# Designing a minibinder against a PDZ domain-containing protein

The surface this binder covers on its target, a PDZ domain-containing protein, combines the face of a short helix with loops and strands from farther along the chain. The binder is a helical miniprotein of 77 residues.

Target sequence: MAGQISVFIRAGDPECEALLRYLDQRGLAYTTRDVTADPSASAILFGRLGRVAVPALIIDDRMIVGFDPVQLARFLPRPDDDGPGVSFGAAVRAVTIDIAKDRGLPAAFGVEVGPVHEASPAAEAAIRTGDVITAIGGYTLTGGAEQFRTAVAGRRPGDTMILTVWRDGAFVVCTVEFPREPAETTASAETPPAEDRGDTDS

Starting binder: SEDEEFARRAKGHFKKLDLKDPDAEEIIASISYNFRRRIRNAKTEAERKRLLSLAKEAFGVKLSPEQLERILRMISQ

In silico complex, binder last:
């Protein structure tokens, strides 16, 4: 199932058109919301960004503002996945209004964590059953369990996810690390091969 | 200040918000977590208290007292 891509646009904006062409050329499914015709779209961007800036692309937990091909290439789904996937180690479900009330959340969003498998990435990140994951990175989880599962499906061995978790009335930050898998033919050393420039922050 | 302008615009969005709108929960959540981020980044207790007061005013035009209490509690943590 393809990841959910939402694009906030203004009709006639050349940068918005460039972003949509980029997505079309990659065969990616998306929905659009026009901030001039849809006050709720404007309010969502305002809440997330503190301003209404277009184009803005939301995928899973991430928001990319402007047409930024480097960020797009980093975070968009790839046409084919030639490597192994990852597993988070716990099922999640959408937070209902009743769950939000019980946990003291201001609104019904995010995902509640079910049983956490021993020795899983979730367990190693100190995620606990009953936690509510409210954000991935800097972005609020408003698309429920499907959004979270899509974010995990886009990760590969060696990737990380930074989660904001609501637990016992307080926020906790948990860093999920997905274990690196041995590469078939490219990992001849215990460390990754040097990048061409050799010294940048990842 | 930038925080006061954010709060003023948030209040404007809430005045227009229909709570039956399918997006209402997302709008409320996004703005509340933005306020929380600002409060977490506040450098003084005076700034923190100002942000809480601004949030109370902005959400208060739409939310019930019970909902407001829950949001302010979440935001302050």
């Amino acid at each position: 199932m393809a990841g959910q891509i939402s694009v906030f646009i203004r009709a006639g904006d050349p940068e918005c058109e460039a972003l949509l062409r980029y997505l079309d050329q990659r065969g990616l499914a998306y929905t659009t919301r026009d901030v001039t015709a849809d006050p709720s779209a404007s309010a969502i961007l305002f809440g997330r960004l503190g301003r209404v800036a277009v184009p803005a692309l939301i995928i899973d937990d991430r928001m990319i503002v402007g047409f930024d091909p480097v960020q797009l290439a980093r975070f968009l789904p790839r046409p084919d996945d030639d490597g192994p996937g990852v597993s988070f180690g716990a099922a999640v479900r959408a937070v209902t209004i009743d769950i939000a009330k019980d946990r003291g959340l201001p609104a019904a969003f995010g995902v509640e964590v079910g049983p956490v498998h021993e020795a899983s990435p979730a367990a190693e990140a100190a995620i606990r059953t009953g936690d509510v994951i409210t954000a991935i990175g800097g972005y609020t989880l408003t698309g429920g369990a499907e959004q979270f599962r899509t974010a995990v499906a886009g990760r590969r061995p060696g990737d990380t996810m930074i989660l904001t978790v609501w637990r016992d009335g307080a926020f906790v930050v948990c860093t999920v690390e997905f274990p690196r898998e041995p590469a078939e033919t490219t990992a001849s050393a215990e460390t990754p091969p040097a990048e061409d420039r050799g010294d940048t922050d990842s | 200040s930038e925080d006061e302008e954010f709060a003023r615009r948030a209040k404007g969005h809430f005045k227009k918000l229909d709570l039956k709108d399918p997006d209402a929960e997302e709008i409320i959540a996004s703005i509340s977590y933005n306020f929380r981020r600002r409060i977490r980044n506040a450098k003084t207790e005076a700034e923190r208290k100002r942000l809480l007061s601004l949030a109370k005013e902005a959400f208060g035009v739409k939310l019930s007292p019970e909902q407001l209490e829950r949001i302010l509690r979440m935001i302050s943590q």

All structures and binding outcomes here are computed, not measured. Each variant mutates the binder in the best design so far, and its mutations are carried forward only where stated.

## 1. H13→T/A29→L

Binder H13, in helix 1, rests on target A43 and F46, while A29, in helix 2, rests on target F109. With both mutations included, the binder is predicted to track the starting design closely. T13 only grazes the same partners, and L29 trades F109 for a faint contact with target T140. Neither builds a substantial new contact.

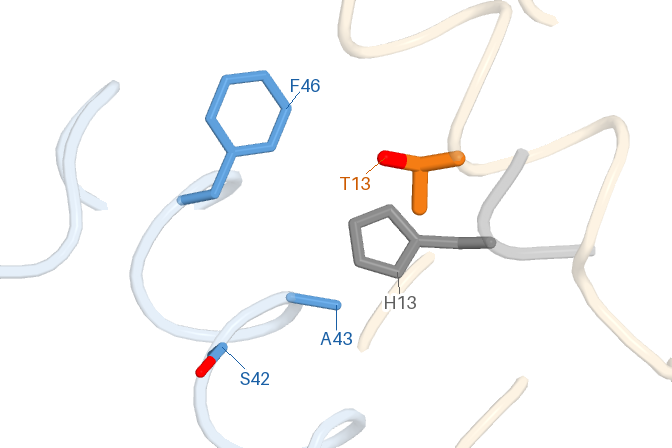
H13→T beside target S42, A43 and F46, with the old side chain gray, the new one orange and the target blue. These views use one predicted model apiece and draw its polar contacts as dashes; the text goes by what most predictions agree on, which may be fewer bonds.

## 2. N34→S

N34, in helix 2, hydrogen-bonds to the backbone of target G47. In the model, this variant looks like a worse binder than the starting design. No reliable pose emerges, so the cause is uncertain, but serine may be too short to reach that backbone.

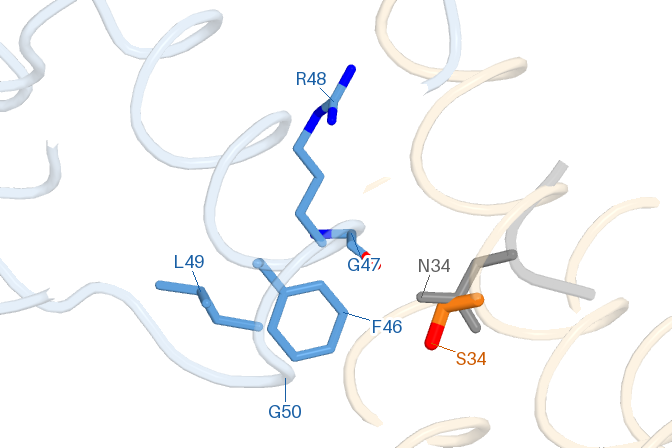
N34→S near target F46, G47 and R48.

## 3. H13→Y/M74→F

H13 lies against target A43 and F46, and M74, in helix 4, against target F171. The variant shows greatly improved predicted binding and becomes the best design so far.

Y13 keeps both partners and adds packing and a hydrogen bond with target S42. F74 spreads across target L105, P106, F109, W166 and F171, a hydrophobic patch well suited to an aromatic ring. Binder I28, S32 and Y33 also gain contacts. Either mutation, or both, could account for the gain.

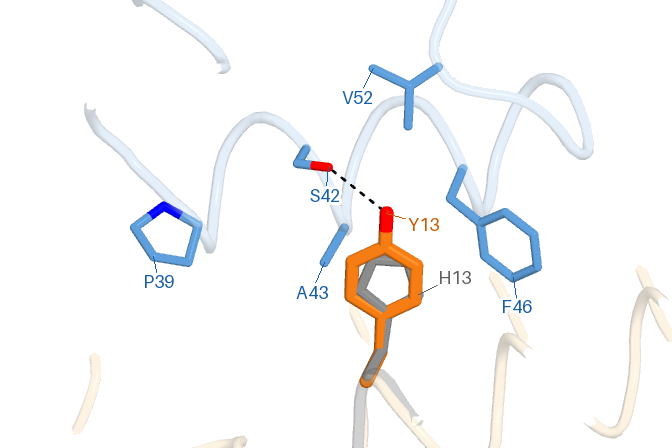
H13→Y among target S42, A43 and F46.

## 4. E26→Q/A29→I

In the best design so far, E26 in helix 2 forms a salt bridge with target R48, hydrogen-bonds to T142 and touches I44. Binder A29 sits on target F109. The predicted outcome for engagement of the target is a large loss.

The binder takes a different pose, in which neither new residue holds a steady contact. Removing the charge or crowding the alanine's site could each be responsible.

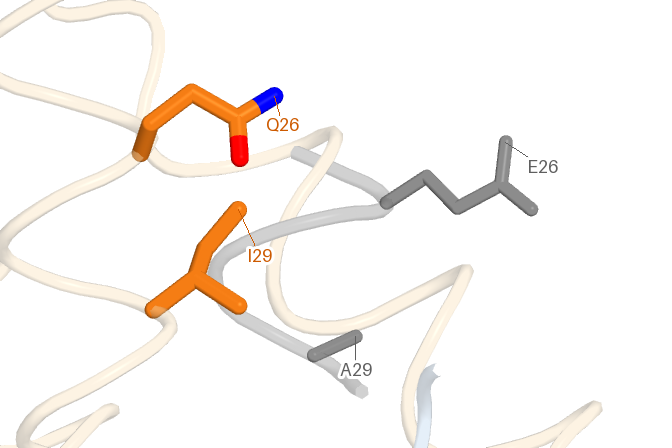
E26→Q/A29→I, with the old binder laid onto the new pose and no target residue close enough to draw.

## 5. R36→H

R36, in helix 2, leans on target F171. R36→H is a large gain for predicted binding, and this variant is now the best design so far.

H36 touches the same phenylalanine, where a compact ring may fit better than a long, charged chain. The benefit may also be indirect: binder R37 gains a hydrogen bond to target T140, and binder D23 is no longer close to the like-charged target D38.

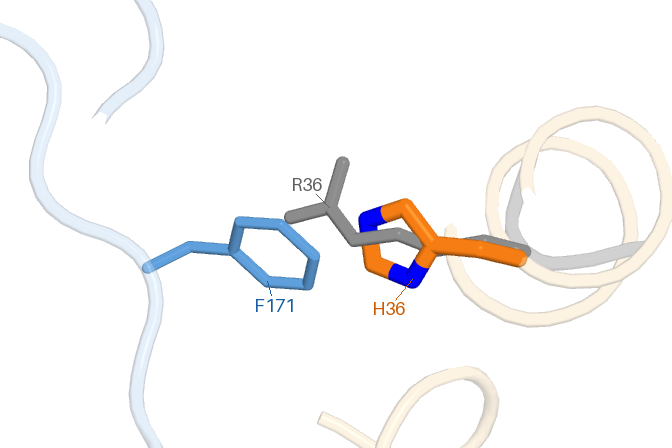
R36→H next to target F171.

## 6. Y33→Q

Binder Y33, in helix 2, covers target F109, T134, A135 and T140 and hydrogen-bonds to T134. The mutation is expected to compromise affinity for the target.

Q33 still touches F109 and bonds to T140, but leaves T134 and A135. Binder E26 loses its salt bridge, and R37 its bond to T140. Glutamine apparently cannot replace the ring's broad coverage.

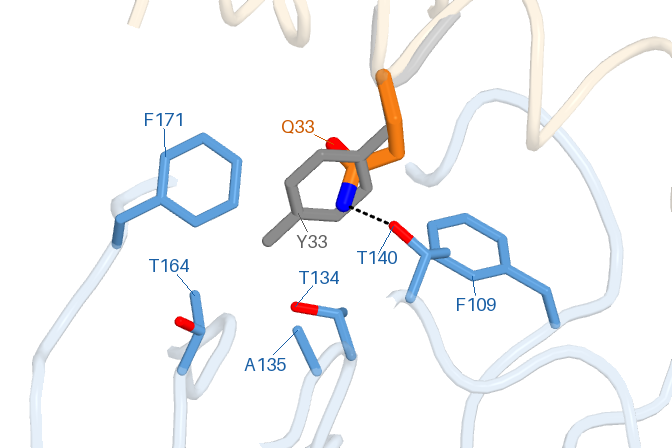
Y33→Q among target F109, T134, A135 and T140.

## 7. Q67→R

Q67, in helix 4, hydrogen-bonds to the backbone of target P106. With arginine here, the binder is predicted to keep pace with the best design so far. R67 makes the same bond, which suggests that the backbone carbonyl accepts either donor.

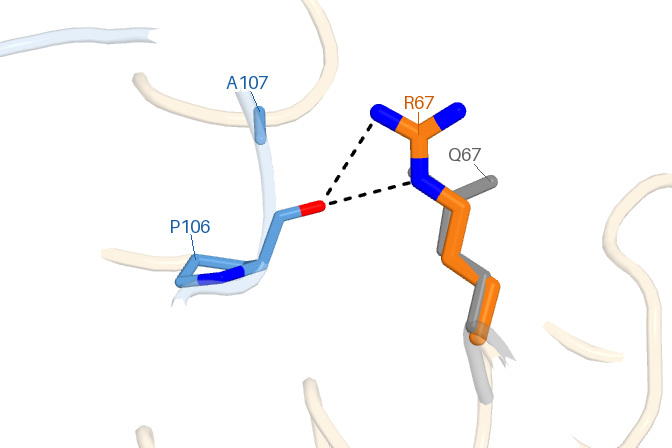
Q67→R near target P106 and A107.

## 8. D21→F

D21, in the loop before helix 2, hydrogen-bonds to target S40. This variant looks like a far worse binder in the prediction. Its placement is too uncertain to read contacts from, but phenylalanine cannot make that bond and may be too bulky for this polar site.

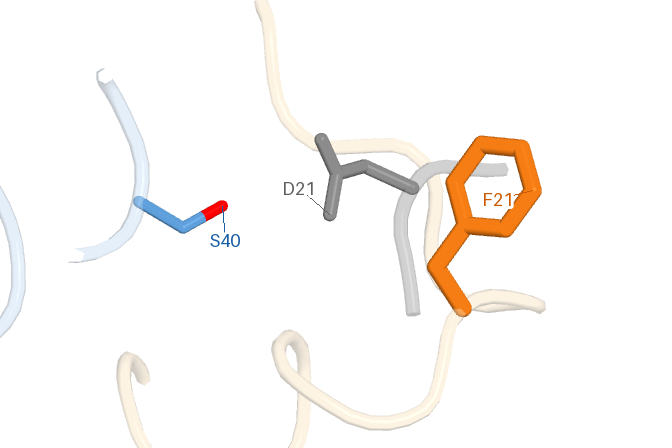
D21→F beside target S40.

## 9. R9→Q/Q67→R

R9, in helix 1, lies against target F46, and Q67 bonds to the backbone of target P106. The variant shows essentially unchanged predicted binding. Both contacts survive, and binder Y33 now also reaches target F171. Since Q67→R alone makes little difference, the charge at position 9 seems dispensable.

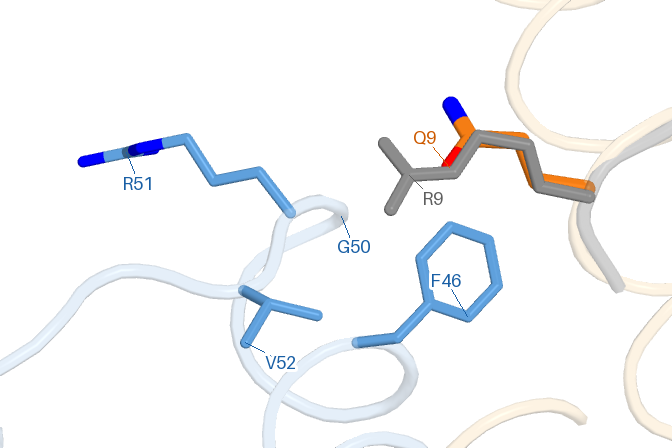
R9→Q near target F46, G50, R51 and V52.

## 10. Q77→I

Q77, the binder's last residue, touches target W166 and F171. The computed outcome for target engagement is a large loss.

I77 touches both rings too, so the local contacts do not explain the result. Elsewhere, binder R37 swaps its bond to target T140 for one to the backbone of R48, hinting at a shifted interface.

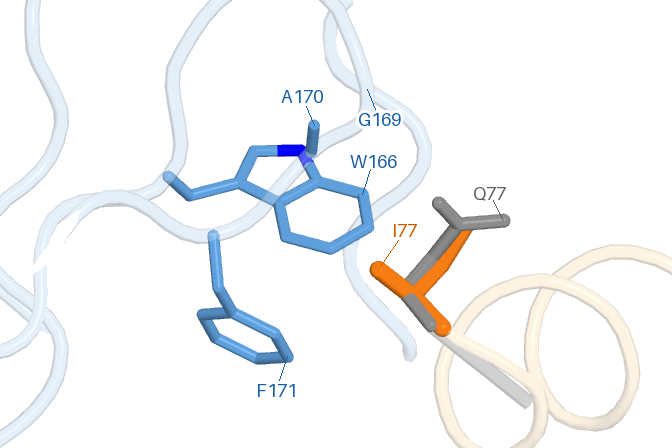
Q77→I against target W166 and F171.

## 11. E25→T

E25, in helix 2, touches target I97, A107 and A108 and hydrogen-bonds to the A108 backbone. E25→T is a loss for predicted binding.

T25 touches only target F109, and binder Y13, E26 and R37 each lose a hydrogen bond. Threonine is probably too short to hold the target loop as glutamate does.

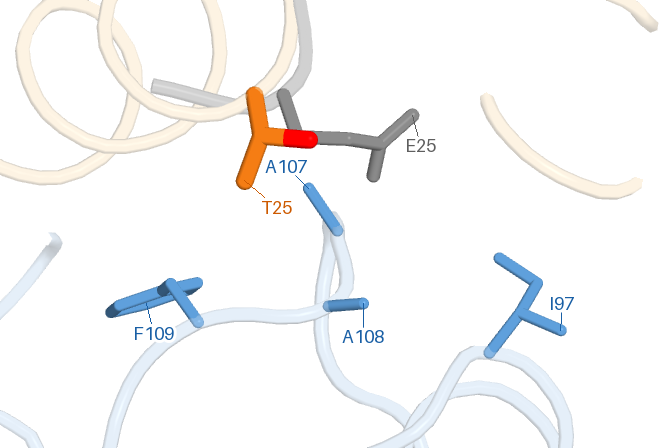
E25→T near target I97, A107, A108 and F109.

## 12. R9→I/E25→K

R9 rests on target F46, and E25 holds the target loop at A107 and A108. Together these mutations severely compromise predicted affinity.

I9 keeps its contact, but K25 merely brushes target A107, A108 and T142, and binder E26 loses its bond to T142. Lysine cannot accept a hydrogen bond as glutamate can. That makes it a plausible cause, although isoleucine may contribute.

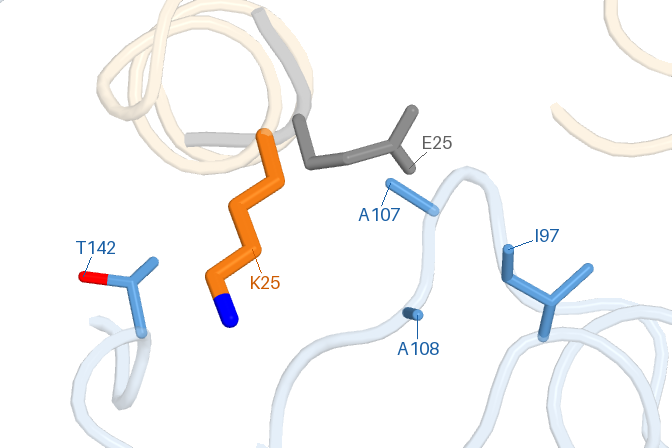
E25→K near target I97, A107, A108 and T142.

## 13. R9→Q/L52→I

R9 touches target F46, whereas L52, in helix 3, has no lasting contact with the target. With this pair included, the binder is expected to match the best design so far. Q9 stays on F46 and I52 stays off the interface, consistent with the small effect.

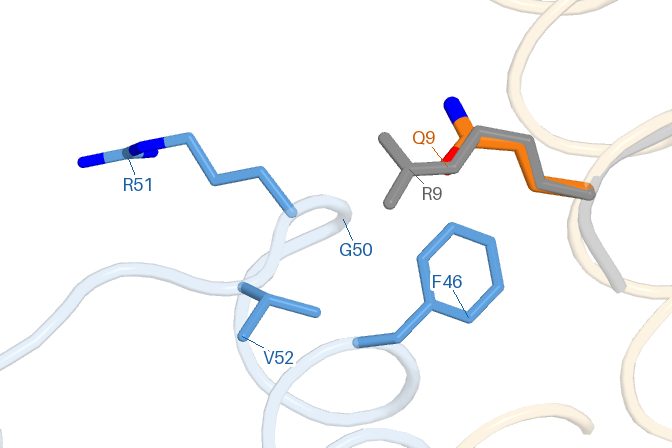
R9→Q beside target F46 and G50.

## 14. Y13→F

Y13 lies on target S42, A43 and F46 and hydrogen-bonds to S42. In the model, the variant looks like a much worse binder.

F13 keeps the packing but lacks the hydroxyl, so the bond to S42 disappears, as does the one from binder R37 to target T140. Only the hydroxyl differs, which argues that it helps anchor this design.

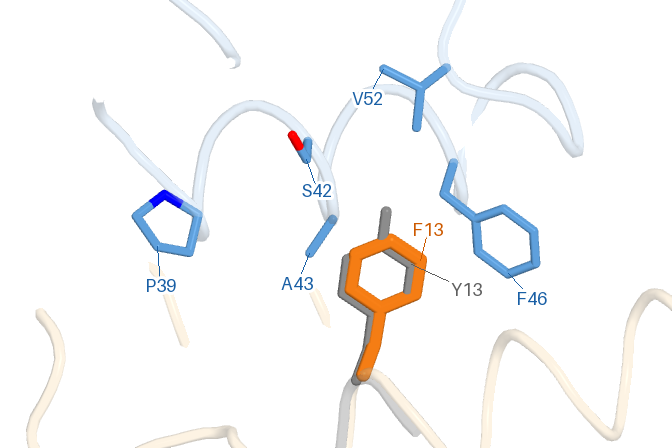
Y13→F among target S42, A43 and F46.

## 15. E26→D

E26 pairs with target R48, bonds to T142 and touches I44. The variant shows reduced predicted binding. D26 retains all these interactions, so the contacts offer no clear explanation. The shorter chain may make them with poorer geometry.

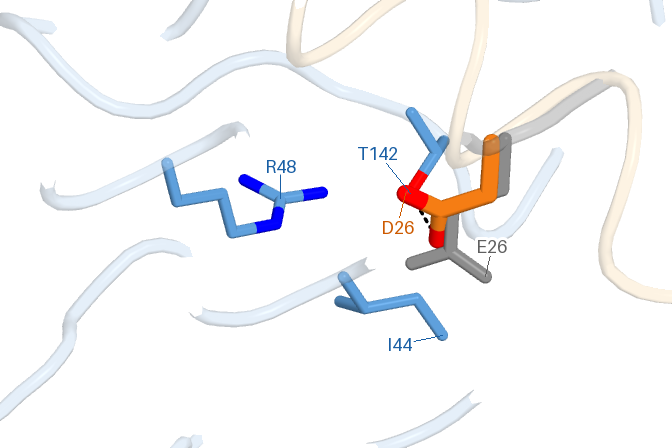
E26→D among target I44, R48 and T142.

## 16. R9→N/Q67→H

R9 lies against target F46, and Q67 bonds to the backbone of target P106. The predicted outcome for engagement is no appreciable change. N9 and H67 preserve these contacts, suggesting that both positions accept a range of polar side chains.

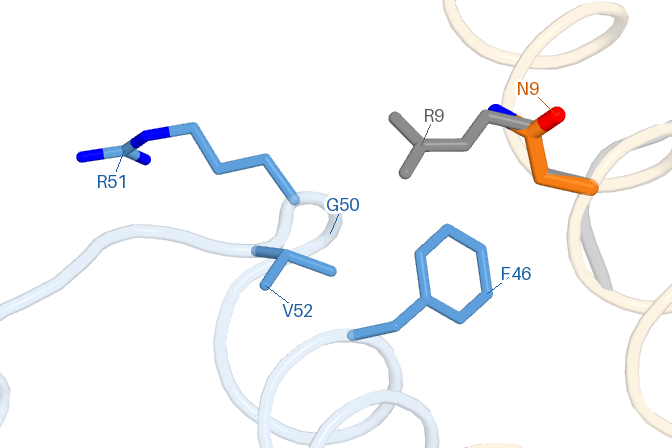
R9→N near target F46, G50, R51 and V52.

## 17. F6→I

F6, in helix 1, sits against target F46 and G50. F6→I is a large loss for computed binding.

I6 touches the same residues, but binder Y13 loses its bond to target S42, and R37 switches from target T140 to the R48 backbone. A flat ring may seat helix 1 better than a branched chain does.

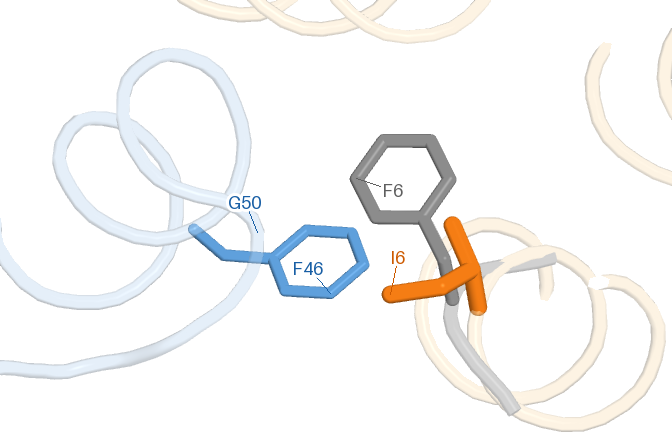
F6→I against target F46 and G50.

## 18. R70→L

R70, in helix 4, runs along target K101 and G104 and hydrogen-bonds to the L105 backbone. The mutation is predicted to weaken affinity sharply.

L70 only skims G104 and L105, and binder R37 loses its bond to target T140. Leucine has neither arginine's reach nor a donor for the backbone, which probably explains the loss.

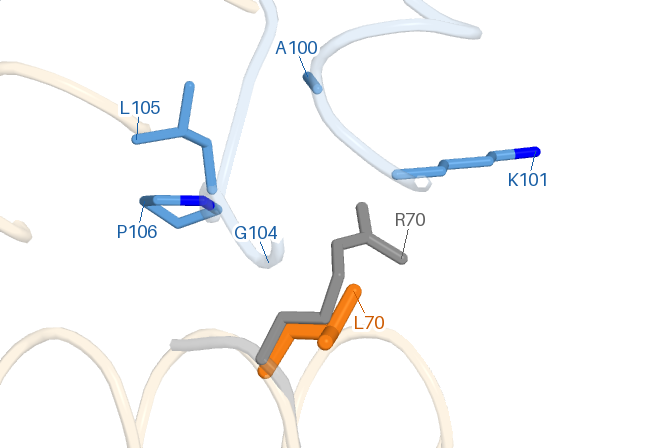
R70→L near target K101, G104 and L105.

## The best design and what the target favors

The best design overall is variant 5, which carries H13→Y/R36→H/M74→F. It has a confidently modelled interface and is predicted to bind far better than the starting design.

Final binder: SEDEEFARRAKGYFKKLDLKDPDAEEIIASISYNFHRRIRNAKTEAERKRLLSLAKEAFGVKLSPEQLERILRFISQ

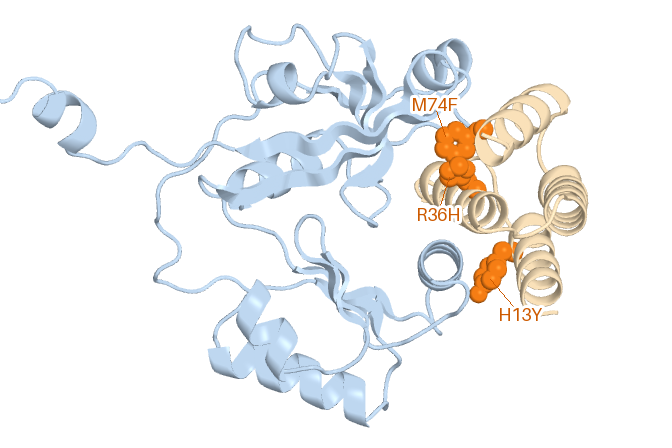
The whole complex, with the target pale blue, the binder pale orange and the side chains that differ from the start as orange spheres.

Along the target helix and its adjoining loop, the predictions favor aromatic rings at binder positions 6 and 13 against target F46, with the Y13 hydroxyl bonding to S42. They also favor polar side chains of the right reach: binder D21 for target S40, E26 for R48 and T142, and N34 for the G47 backbone.

On the other part of the surface, they favor binder E25 and R70 bonding to the target backbone at A108 and L105, Y33 spanning target F109 and T134, and H36 and Q77 beside target F171. Binder F74 suits the hydrophobic patch, though its contribution is never isolated. The bond from binder R37 to target T140 disappears in many weaker variants and may signal a well-seated binder.

Binder positions 9 and 67 tolerate several polar residues. Elsewhere, the predictions argue against shortening hydrogen-bonding side chains, giving up the aromatic rings, or placing hydrophobic residues at positions 21, 70 and 77.